The target was a bacterial ArsR family transcriptional regulator: MVNDVWAALADPTRRRVVELLGSGPSRPSELADRIGTSRPALSRHLKVLRGTGIVTVDLDDTDARGLTYRLAPDGLTALRAWLDQVQAHWTDQLAEFKRHAERS

The starting binder was an antibody Fv: VH: EVQLVQSGAEVKKPGASVKVSCKASGYTFTYDAMHWVRQAPGQGLEWIGYIILEFRKITYARKFQGRVTMTADTSTSTVYMELSSLRSEDTAVYYCAREDYFDNKYLDYWGQGTLVTVSS VL: DVQVTQSPSSLSASVGDRVTITCRSSQSVKDDDGNDGLSWYLHKPGKAPQLLIYEASNRASGVPDRFSGSGSGTDFTLTISSLQPEDFATYYCQQAVGSTFTFGQGTKVEIK

The two are predicted to dock like this:
């Protein structure tokens, strides 16, 4: 649901995680280092992002306990659709306003 | 709040099996690992093994290999540990404990414990 | 298998004392990222164990700052700077190497 995506991205740390994963998949230790946050804090943020479908996780082939995080293929689709809908309504309102002003 | 609630105390005879349950709540069950740890009377904590729930990956301590089976039911958020061929030295309090699977390697939440008594 | 030795096995102390407990591993507990997979727990009879320290030196949430951890690789120390009445308990270190977890044998801290 788009409200869940907005709530997840309201936190600046979670936005930074998403931005970093936009550049490619990352291990949790790499994310923690680049963000400058503790492992427990990062874990909580990643669980929120997983729960809302924004990120996914895979078990690393070369490390029996290793995890790799990435953006889910459709993780931001609800946000994109909301933005597109708002922009379409804006375009319609401008067209209606223009028609009204031209009659007057 | 994270809670781990275990099944009640068991009394078993030597040679039997016991199956202890651990029901999780307050978090997304499949995101972490669940461990089992026991303490026999007058002894320290002894690690039994874990299951990584999302990937169904299981590791047992060597001492318990062949006698322990861990399973999970994601529909009830419950992990089970079954110990077979019980002996008197298996008398202990058995704990489930959660590990945050981000390779942190610590057990942050523990169940209340289940006493298993093995006696003739 | 990794061997873990705590020292001492027991000690007697008074409220207000500084207490140190050591944990030694037969192998380095460093992971591929350089973090020490070493934790400390408090355990009282009739209660579940409670996490005190993770990654050698980080206090778990809600743990008083009189508890501190130090060390790296194979040698680790838990320090209680000023012992309180609620601190009389058995303390365990726990390490992980690869996929295997191991607890130390425990250190019982008793009132003098």
């Amino acid at each position: 649901m788009v409200n869940d995506v907005w709530a997840a991205l309201a936190d600046p740390t979670r936005r930074r995680v998403v931005e970093l994963l936009g550049s490619g998949p990352s291990r949790p230790s790499e994310l923690a280092d680049r963000i400058g946050t503790s492992r427990p804090a990062l874990s909580r943020h990643l669980k929120v992002l997983r729960g809302t479908g924004i990120v996914t996780v895979d078990l690393d082939d070369t490390d029996a306990r290793g995890l790799t995080y990435r953006l889910a293929p459709d993780g931001l689709t609800a946000l994109r659709a909301w933005l597109d809908q708002v922009q379409a309504h804006w375009t319609d309102q401008l067209a209606e306003f223009k028609r009204h002003a031209e009659r007057s | 709040e994270v809670q781990l609630v275990q099944s009640g105390a068991e009394v078993k005879k030597p040679g039997a099996s016991v199956k202890v349950s651990c029901k999780a709540s307050g978090y997304t069950f499949t995101y972490d690992a669940m461990h089992w740890v026991r303490q026999a009377p007058g002894q320290g904590l002894e690690w039994i093994g874990y299951i990584i729930l999302e990937f169904r990956k299981i590791t047992y301590a060597r001492k318990f290999q062949g006698r322990v089976t861990m399973t999970a039911d994601t529909s009830t958020s419950t992990v089970y540990m079954e110990l077979s061929s019980l002996r008197s030295e298996d008398t202990a309090v058995y704990y489930c404990a959660r590990e945050d699977y981000f390779d942190n390697k610590y057990l942050d939440y523990w169940g209340q414990g289940t006493l298993v008594t093995v006696s003739s | 298998d990794v061997q873990v030795t705590q020292s001492p096995s027991s000690l007697s102390a008074s409220v207000g004392d500084r207490v140190t407990i050591t944990c030694r591993s037969s192998q380095s507990v460093k992971d591929d990222d350089g973090n020490d997979g070493l934790s400390w727990y408090l355990h009282k009879p009739g209660k579940a164990p409670q996490l005190l320290i993770y990654e050698a030196s980080n206090r778990a949430s809600g743990v008083p700052d009189r508890f501190s951890g130090s060390g790296s690789g194979t040698d680790f120390t838990l320090t209680i700077s000023s012992l309180q009445p609620e601190d009389f308990a058995t303390y365990y270190c726990q390490q992980a190497v690869g996929s295997t977890f191991t607890f130390g044998q425990g250190t019982k801290v008793e009132i003098k």

Binder residues carry the prefix H: (heavy chain) or L: (light chain), and target residues have none. Numbering is sequential along each chain and follows no antibody scheme. All structures and binding outcomes here were computational estimates, and none was measured.

The site included a helical surface bearing Pro28, Ser29, Arg39, Pro40, Ser43, Lys47 and Arg50. Strands contributed the largely hydrophobic Val57, Leu59, Leu67 and Tyr69, and a loop presented Asp61 through Arg65. Each mutant was compared with the parent sequence, meaning the best design at that point.

## Mutant 1: H:Arg98

H:p.Arg98Met, in CDR-H3, was predicted to leave binding about the same. The arginine had lain close to the like charge of Lys47, whereas methionine made no stable target contact. H:Tyr27 now packed against Lys47, but H:Tyr31 lost its contacts with Lys47 and Gly51. Such exchanges may have offset any relief from repulsion, and H:Arg98 stayed.

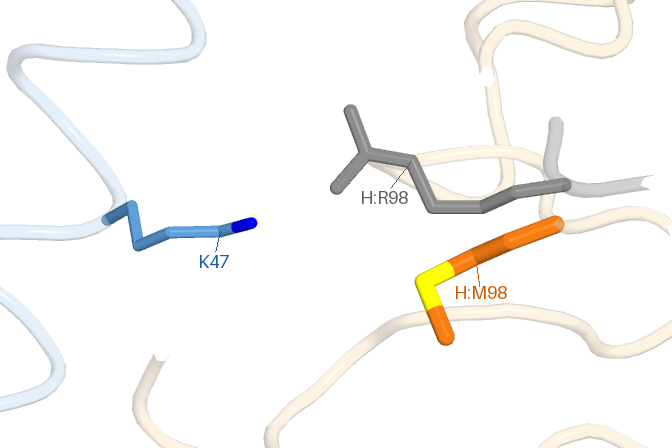
H:p.Arg98Met is shown with the old side chain in gray, the new one in orange and target Lys47 in blue. In every panel, a dashed line is a polar contact in that particular model; only those that persist from model to model count as bonds in the text.

## Mutant 2: H:Tyr31

The CDR-H1 substitution H:p.Tyr31Arg was predicted to destabilize the complex. Tyrosine had rested against Lys47 and Arg50 and hydrogen-bonded to the Gly51 backbone. Arginine instead placed a positive charge beside Arg50, probably repelling it. The binder shifted, and the salt bridge from H:Asp32 to Lys47 was also lost.

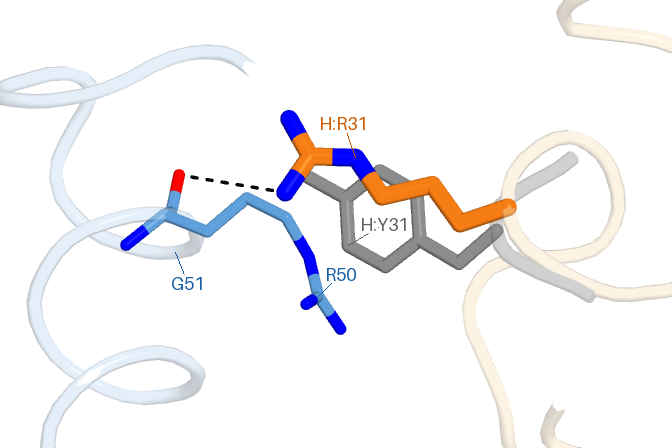
H:p.Tyr31Arg is shown with target Arg50 and Gly51, the old binder overlaid on the new pose.

## Mutant 3: H:Asp32

With H:p.Asp32Gln, also in CDR-H1, the antibody was predicted to bind worse. Aspartate had formed a salt bridge with Lys47, which the neutral glutamine only grazed, and H:Asp100 lost its hydrogen bond to Ser43. The missing charge pair was the likely cost.

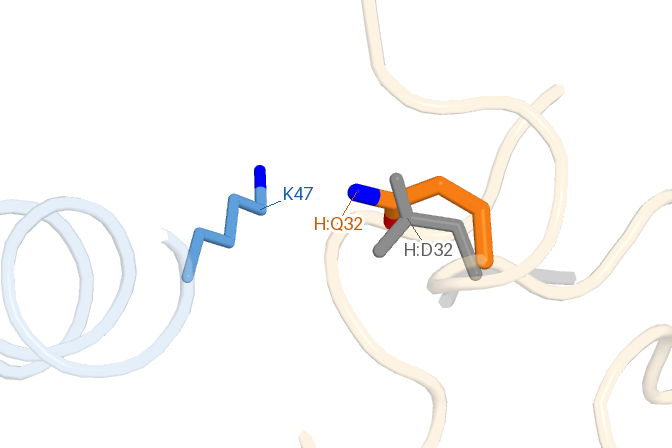
H:p.Asp32Gln is shown beside target Lys47.

## Mutant 4: H:Asp100

H:p.Asp100Gln, in CDR-H3, was predicted to destabilize the complex severely. Aspartate had hydrogen-bonded to Ser43 and paired with the charge of Lys47. The mutant could not be placed reliably on the target, so its contacts were unknown, but the result suggested that this carboxylate anchored the loop.

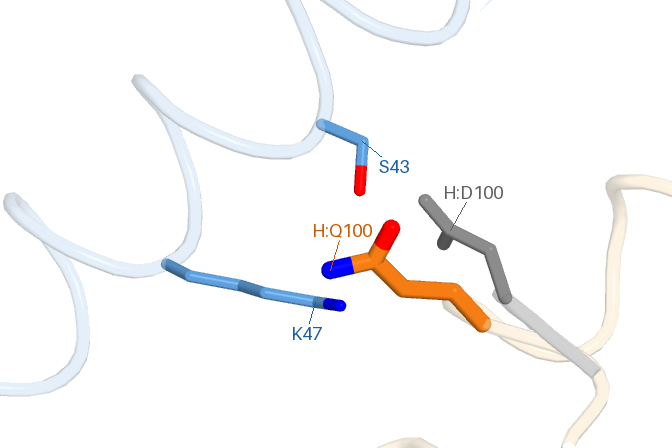
H:p.Asp100Gln is overlaid on the earlier design's pose, with target Ser43 and Lys47.

## Mutant 5: H:Tyr101

H:p.Tyr101His, in CDR-H3, was predicted to stabilize the complex. Tyrosine had lain against Leu59, Arg65 and Leu67, bonding to the Arg65 backbone. Histidine instead settled among Pro28, Ser43, Lys47 and Tyr69 and hydrogen-bonded to Tyr69, while H:Asn104 replaced H:Asp100 as a partner for Ser43. The smaller polar side chain may have fitted the helical surface more easily. This mutant became the parent sequence.

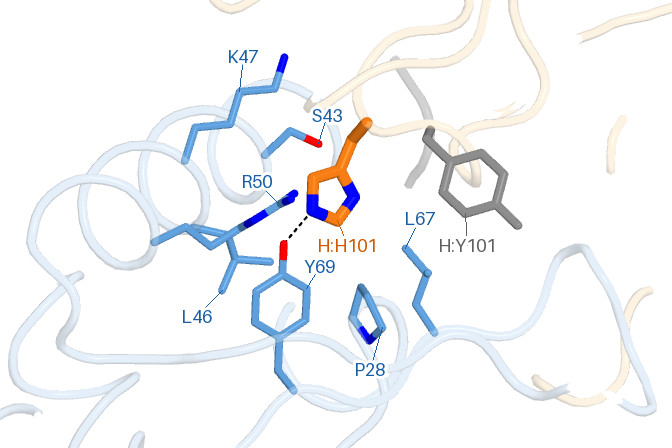
H:p.Tyr101His is shown with target Pro28, Ser43, Leu46, Lys47, Arg50, Leu67 and Tyr69.

## Mutant 6: H:His101

Predicted binding was essentially unchanged by H:p.His101Thr. Threonine gave up the ring's packing and its bond to Tyr69 but hydrogen-bonded to Ser43, and H:Phe55 and H:Phe102 gained packing on Leu67 and Leu59, respectively. A compact polar residue that reached Ser43 therefore seemed sufficient. Histidine was retained.

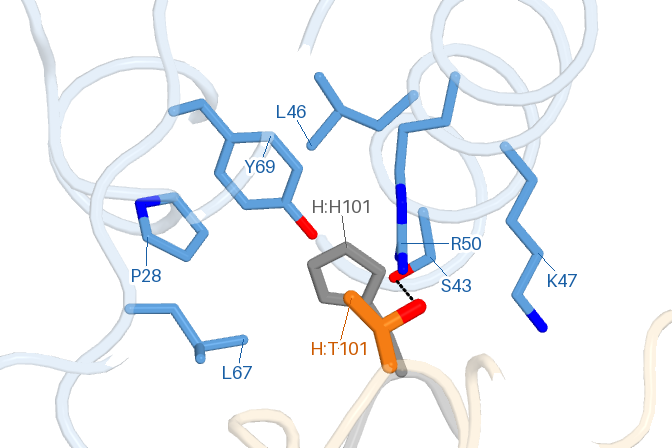
H:p.His101Thr is shown with target Pro28, Ser43, Leu46, Lys47, Arg50, Leu67 and Tyr69.

## Mutant 7: H:Tyr31

The H:p.Tyr31Glu mutant was predicted to bind worse. Glutamate kept tyrosine's contact with Lys47 but lost the one with Arg50, and it formed no salt bridge to either. An opposite charge in the neighbourhood was apparently not enough to replace the ring.

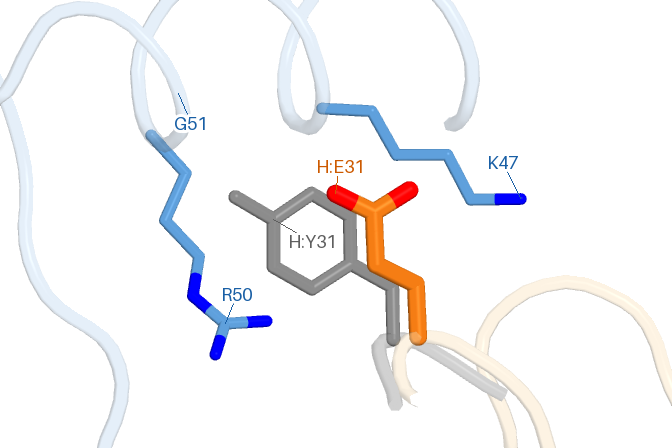
H:p.Tyr31Glu is shown with target Lys47, Arg50 and Gly51.

## Mutant 8: H:Tyr31

H:p.Tyr31Asp was predicted neither to stabilize nor to destabilize the complex. Aspartate still touched Lys47 and formed a salt bridge with Arg50, against which H:Phe102 now also packed. The shorter acid seemed better placed than glutamate to compensate for the ring. H:Tyr31 was kept.

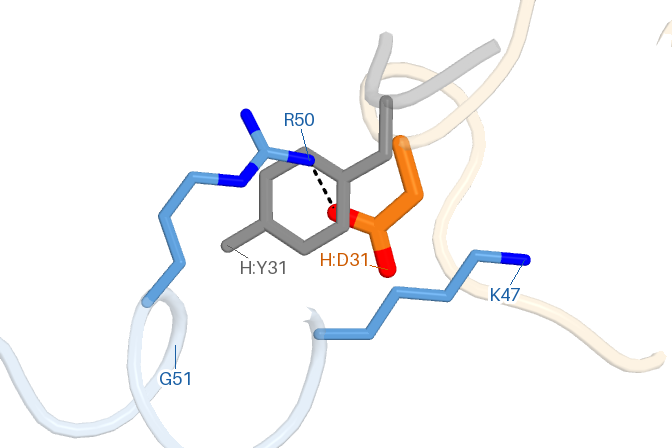
H:p.Tyr31Asp is shown with target Lys47, Arg50 and Gly51.

## Mutant 9: H:Asn104

In CDR-H3, H:p.Asn104Gly made little difference to predicted binding. Asparagine had hydrogen-bonded to Arg39 and Ser43, and glycine had no lasting contact. Those bonds may have contributed little net energy, as often happens when water can replace them. The parent sequence was unchanged.

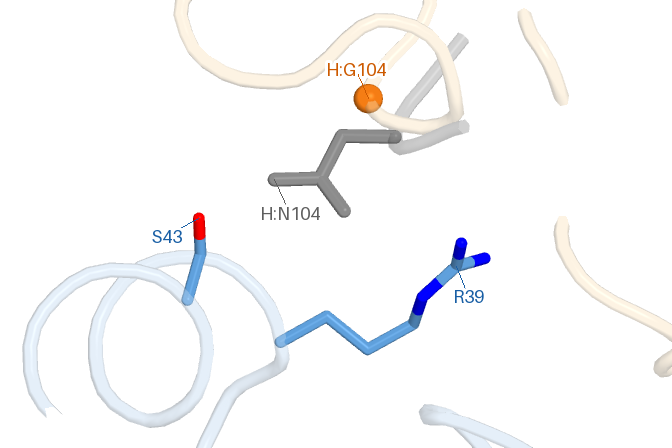
H:p.Asn104Gly is shown beside target Arg39 and Ser43.

## Mutant 10: L:Ser99

With L:p.Ser99Lys, in CDR-L3, the antibody was predicted to bind better. Serine had only brushed Ala64 and Arg65. The longer lysine packed against Asp61 and Ala64 and hydrogen-bonded to the Asp61 backbone. H:Lys57 also gained packing and a salt bridge with Asp61, although H:Tyr50 lost its hydrogen bond to Arg65. Fuller engagement of this acidic loop plausibly explained the gain, and the substitution joined H:His101 in the parent sequence.

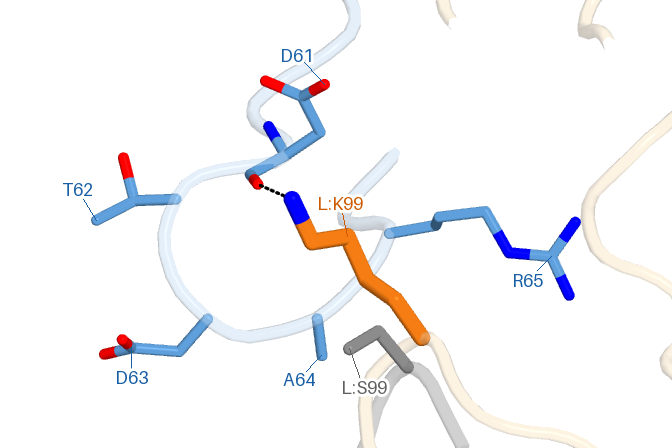
L:p.Ser99Lys is shown with target Asp61, Thr62, Asp63, Ala64 and Arg65.

## Mutant 11: H:Tyr31

On the new parent sequence, H:p.Tyr31Asp was again predicted to bind about equally well. Aspartate lacked tyrosine's bond to the Gly51 backbone but kept contact with Lys47 and paired with Arg50, where H:Phe102 again added packing. The trade appeared even and was not carried forward.

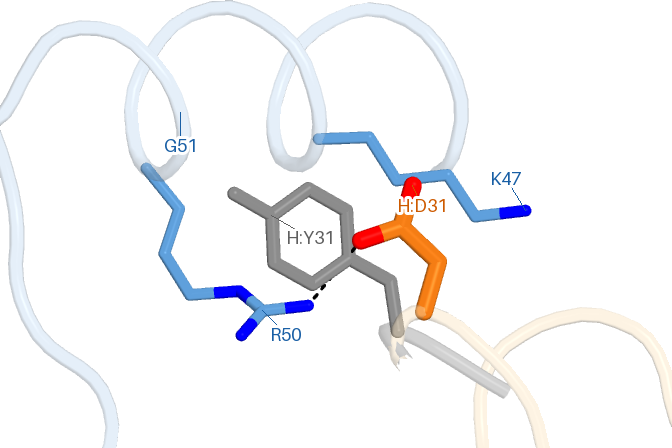
H:p.Tyr31Asp is shown near target Lys47, Arg50 and Gly51.

## Mutant 12: H:Tyr31

H:p.Tyr31Glu was predicted to destabilize this complex, as it had the earlier one. Of tyrosine's contacts, only that with Lys47 survived, and the salt bridge from H:Lys57 to Asp61 disappeared. Across the residues tried at H:31, what seemed to matter was a favorable contact with Arg50, through either packing or charge.

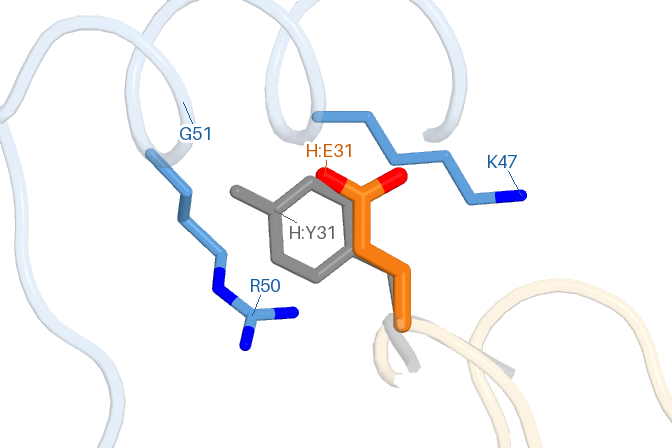
H:p.Tyr31Glu is shown near target Lys47, Arg50 and Gly51.

## Mutant 13: H:Glu99

Worse binding was predicted for H:p.Glu99Gln, in CDR-H3. Glutamate had formed a salt bridge with Arg65, while glutamine found no steady partner. Among other rearrangements, the hydrogen bonds from the H:Phe102 backbone to Arg65 and from L:Lys99 to Asp61 were lost. Because the two side chains are similar in size, the result pointed to the charge.

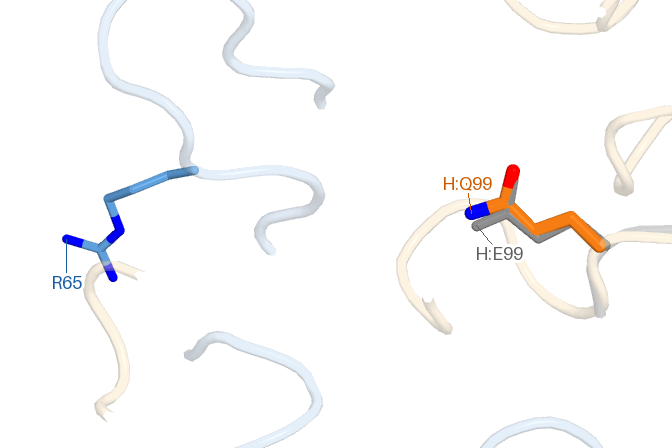
H:p.Glu99Gln is shown beside target Arg65.

## Mutant 14: H:Lys57

The CDR-H2 substitution H:p.Lys57Gln was predicted to destabilize the complex. Glutamine still lay against Asp61 and also reached Leu59, but it could not reproduce lysine's salt bridge with Asp61. The added packing was apparently worth less than the ion pair.

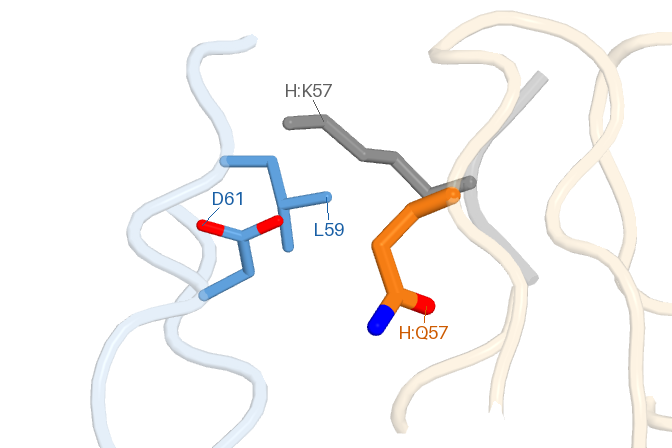
H:p.Lys57Gln is shown with target Leu59 and Asp61.

## Mutant 15: H:Phe102

H:p.Phe102Ile, in CDR-H3, was predicted to stabilize the complex. Isoleucine preserved the packing against Leu67, though the backbone hydrogen bond to Arg65 was lost. Neighbouring H:Asp103 left Arg39 and Leu67 to pack and form a salt bridge with Arg65, and L:Asn35 took over the hydrogen bond to Ser29 from L:Asp33. The smaller, branched side chain may have helped indirectly by letting the loop resettle. It was added to the parent sequence.

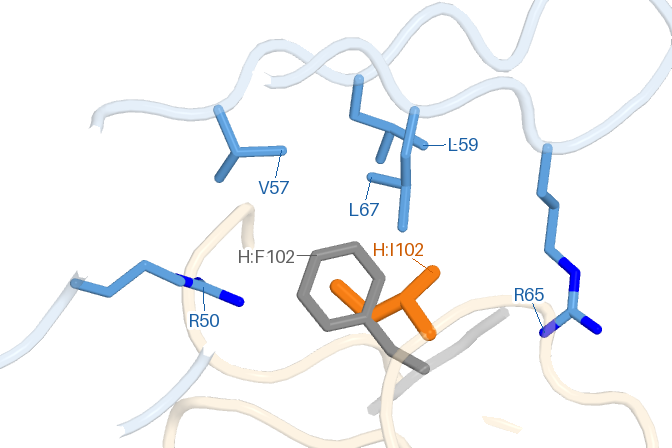
H:p.Phe102Ile is shown with target Arg50, Val57, Leu59, Arg65 and Leu67.

## Mutant 16: L:Tyr54

The framework mutant L:p.Tyr54Lys was predicted to bind far worse. Tyrosine had packed against Pro40, which lysine hardly reached, and contacts changed across the heavy-chain loops. Aromatic rings suit proline well, and a flexible, charged chain probably could not offer the same surface.

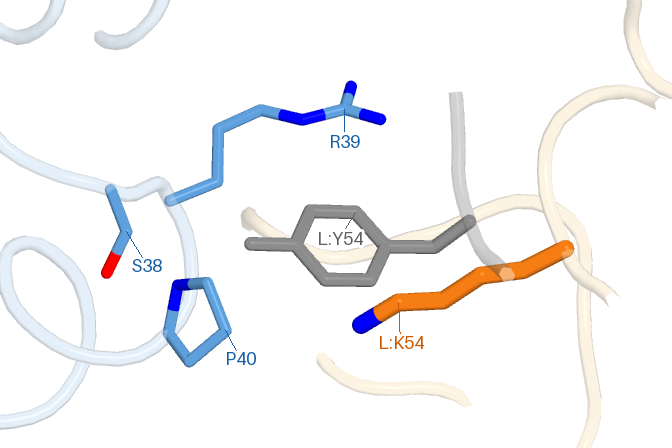
L:p.Tyr54Lys is shown with target Ser38, Arg39 and Pro40.

## Mutant 17: L:Asp33

In CDR-L1, L:p.Asp33Tyr was predicted to destabilize the complex. Tyrosine kept the packing on Arg27 and Ser29 and extended it to Glu30, but the salt bridge with Arg27 became a hydrogen bond. L:Asn35 also lost its bond to Ser29, and L:Lys99 its packing on Arg65. Charge seemed more useful here than bulk.

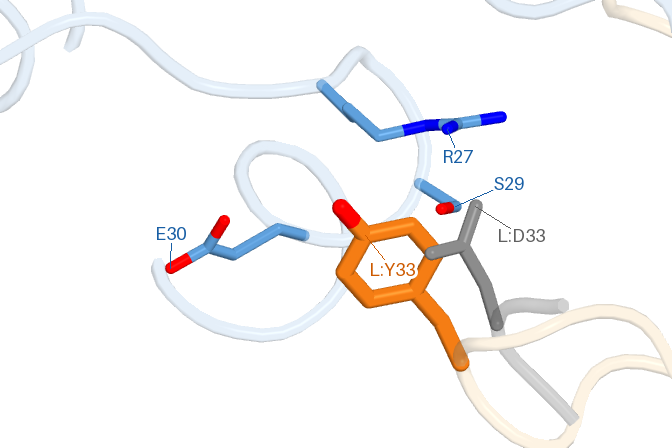
L:p.Asp33Tyr is shown with target Arg27, Ser29 and Glu30.

## Mutant 18: H:Glu54

Much worse binding was predicted for H:p.Glu54Phe, in CDR-H2. Glutamate had paired with Arg50, whereas phenylalanine merely skimmed Val57. H:Asp103 also let go of Arg65, and H:Tyr31 of Gly51. New packing on Leu59 and Leu67 elsewhere apparently could not make up for the lost salt bridges.

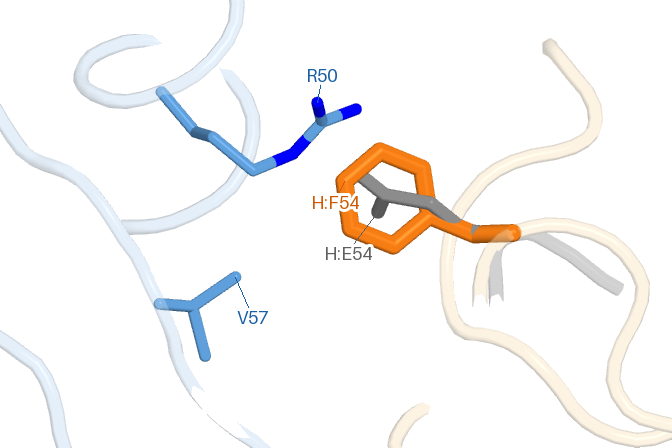
H:p.Glu54Phe is shown with target Arg50 and Val57.

## The final sequence and its interface

The best design overall carried H:p.Tyr101His + H:p.Phe102Ile + L:p.Ser99Lys. It was predicted to bind far better than the starting antibody, and its interface was modelled with confidence.

Its sequence was: VH: EVQLVQSGAEVKKPGASVKVSCKASGYTFTYDAMHWVRQAPGQGLEWIGYIILEFRKITYARKFQGRVTMTADTSTSTVYMELSSLRSEDTAVYYCAREDHIDNKYLDYWGQGTLVTVSS VL: DVQVTQSPSSLSASVGDRVTITCRSSQSVKDDDGNDGLSWYLHKPGKAPQLLIYEASNRASGVPDRFSGSGSGTDFTLTISSLQPEDFATYYCQQAVGKTFTFGQGTKVEIK

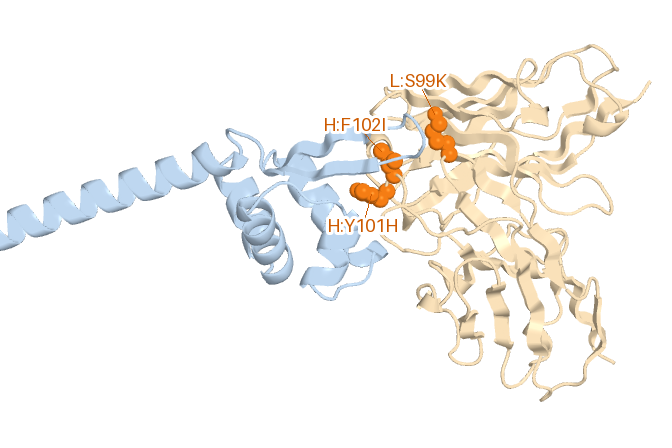
The whole final complex is shown with the target in pale blue, the binder in pale orange and the side chains that differ from the start as orange spheres.

The predictions favored a binder that met this target's basic residues with well-placed acids: H:Asp32 and especially H:Asp100 at Lys47, H:Glu54 at Arg50, H:Glu99 at Arg65 and L:Asp33 at Arg27. Around Asp61 the preference reversed, favoring lysines at H:57 and L:99. They also favored a compact polar residue at H:101, isoleucine over phenylalanine at H:102 against Leu67, and the ring of L:Tyr54 on Pro40. H:31 accepted tyrosine or aspartate, both of which engaged Arg50, while H:98 and H:104 each tolerated the one replacement tried.

By the same predictions, the changes to avoid were swapping those paired charges for amides or aromatic rings, placing arginine or glutamate at H:31, and replacing the ring on Pro40 with lysine.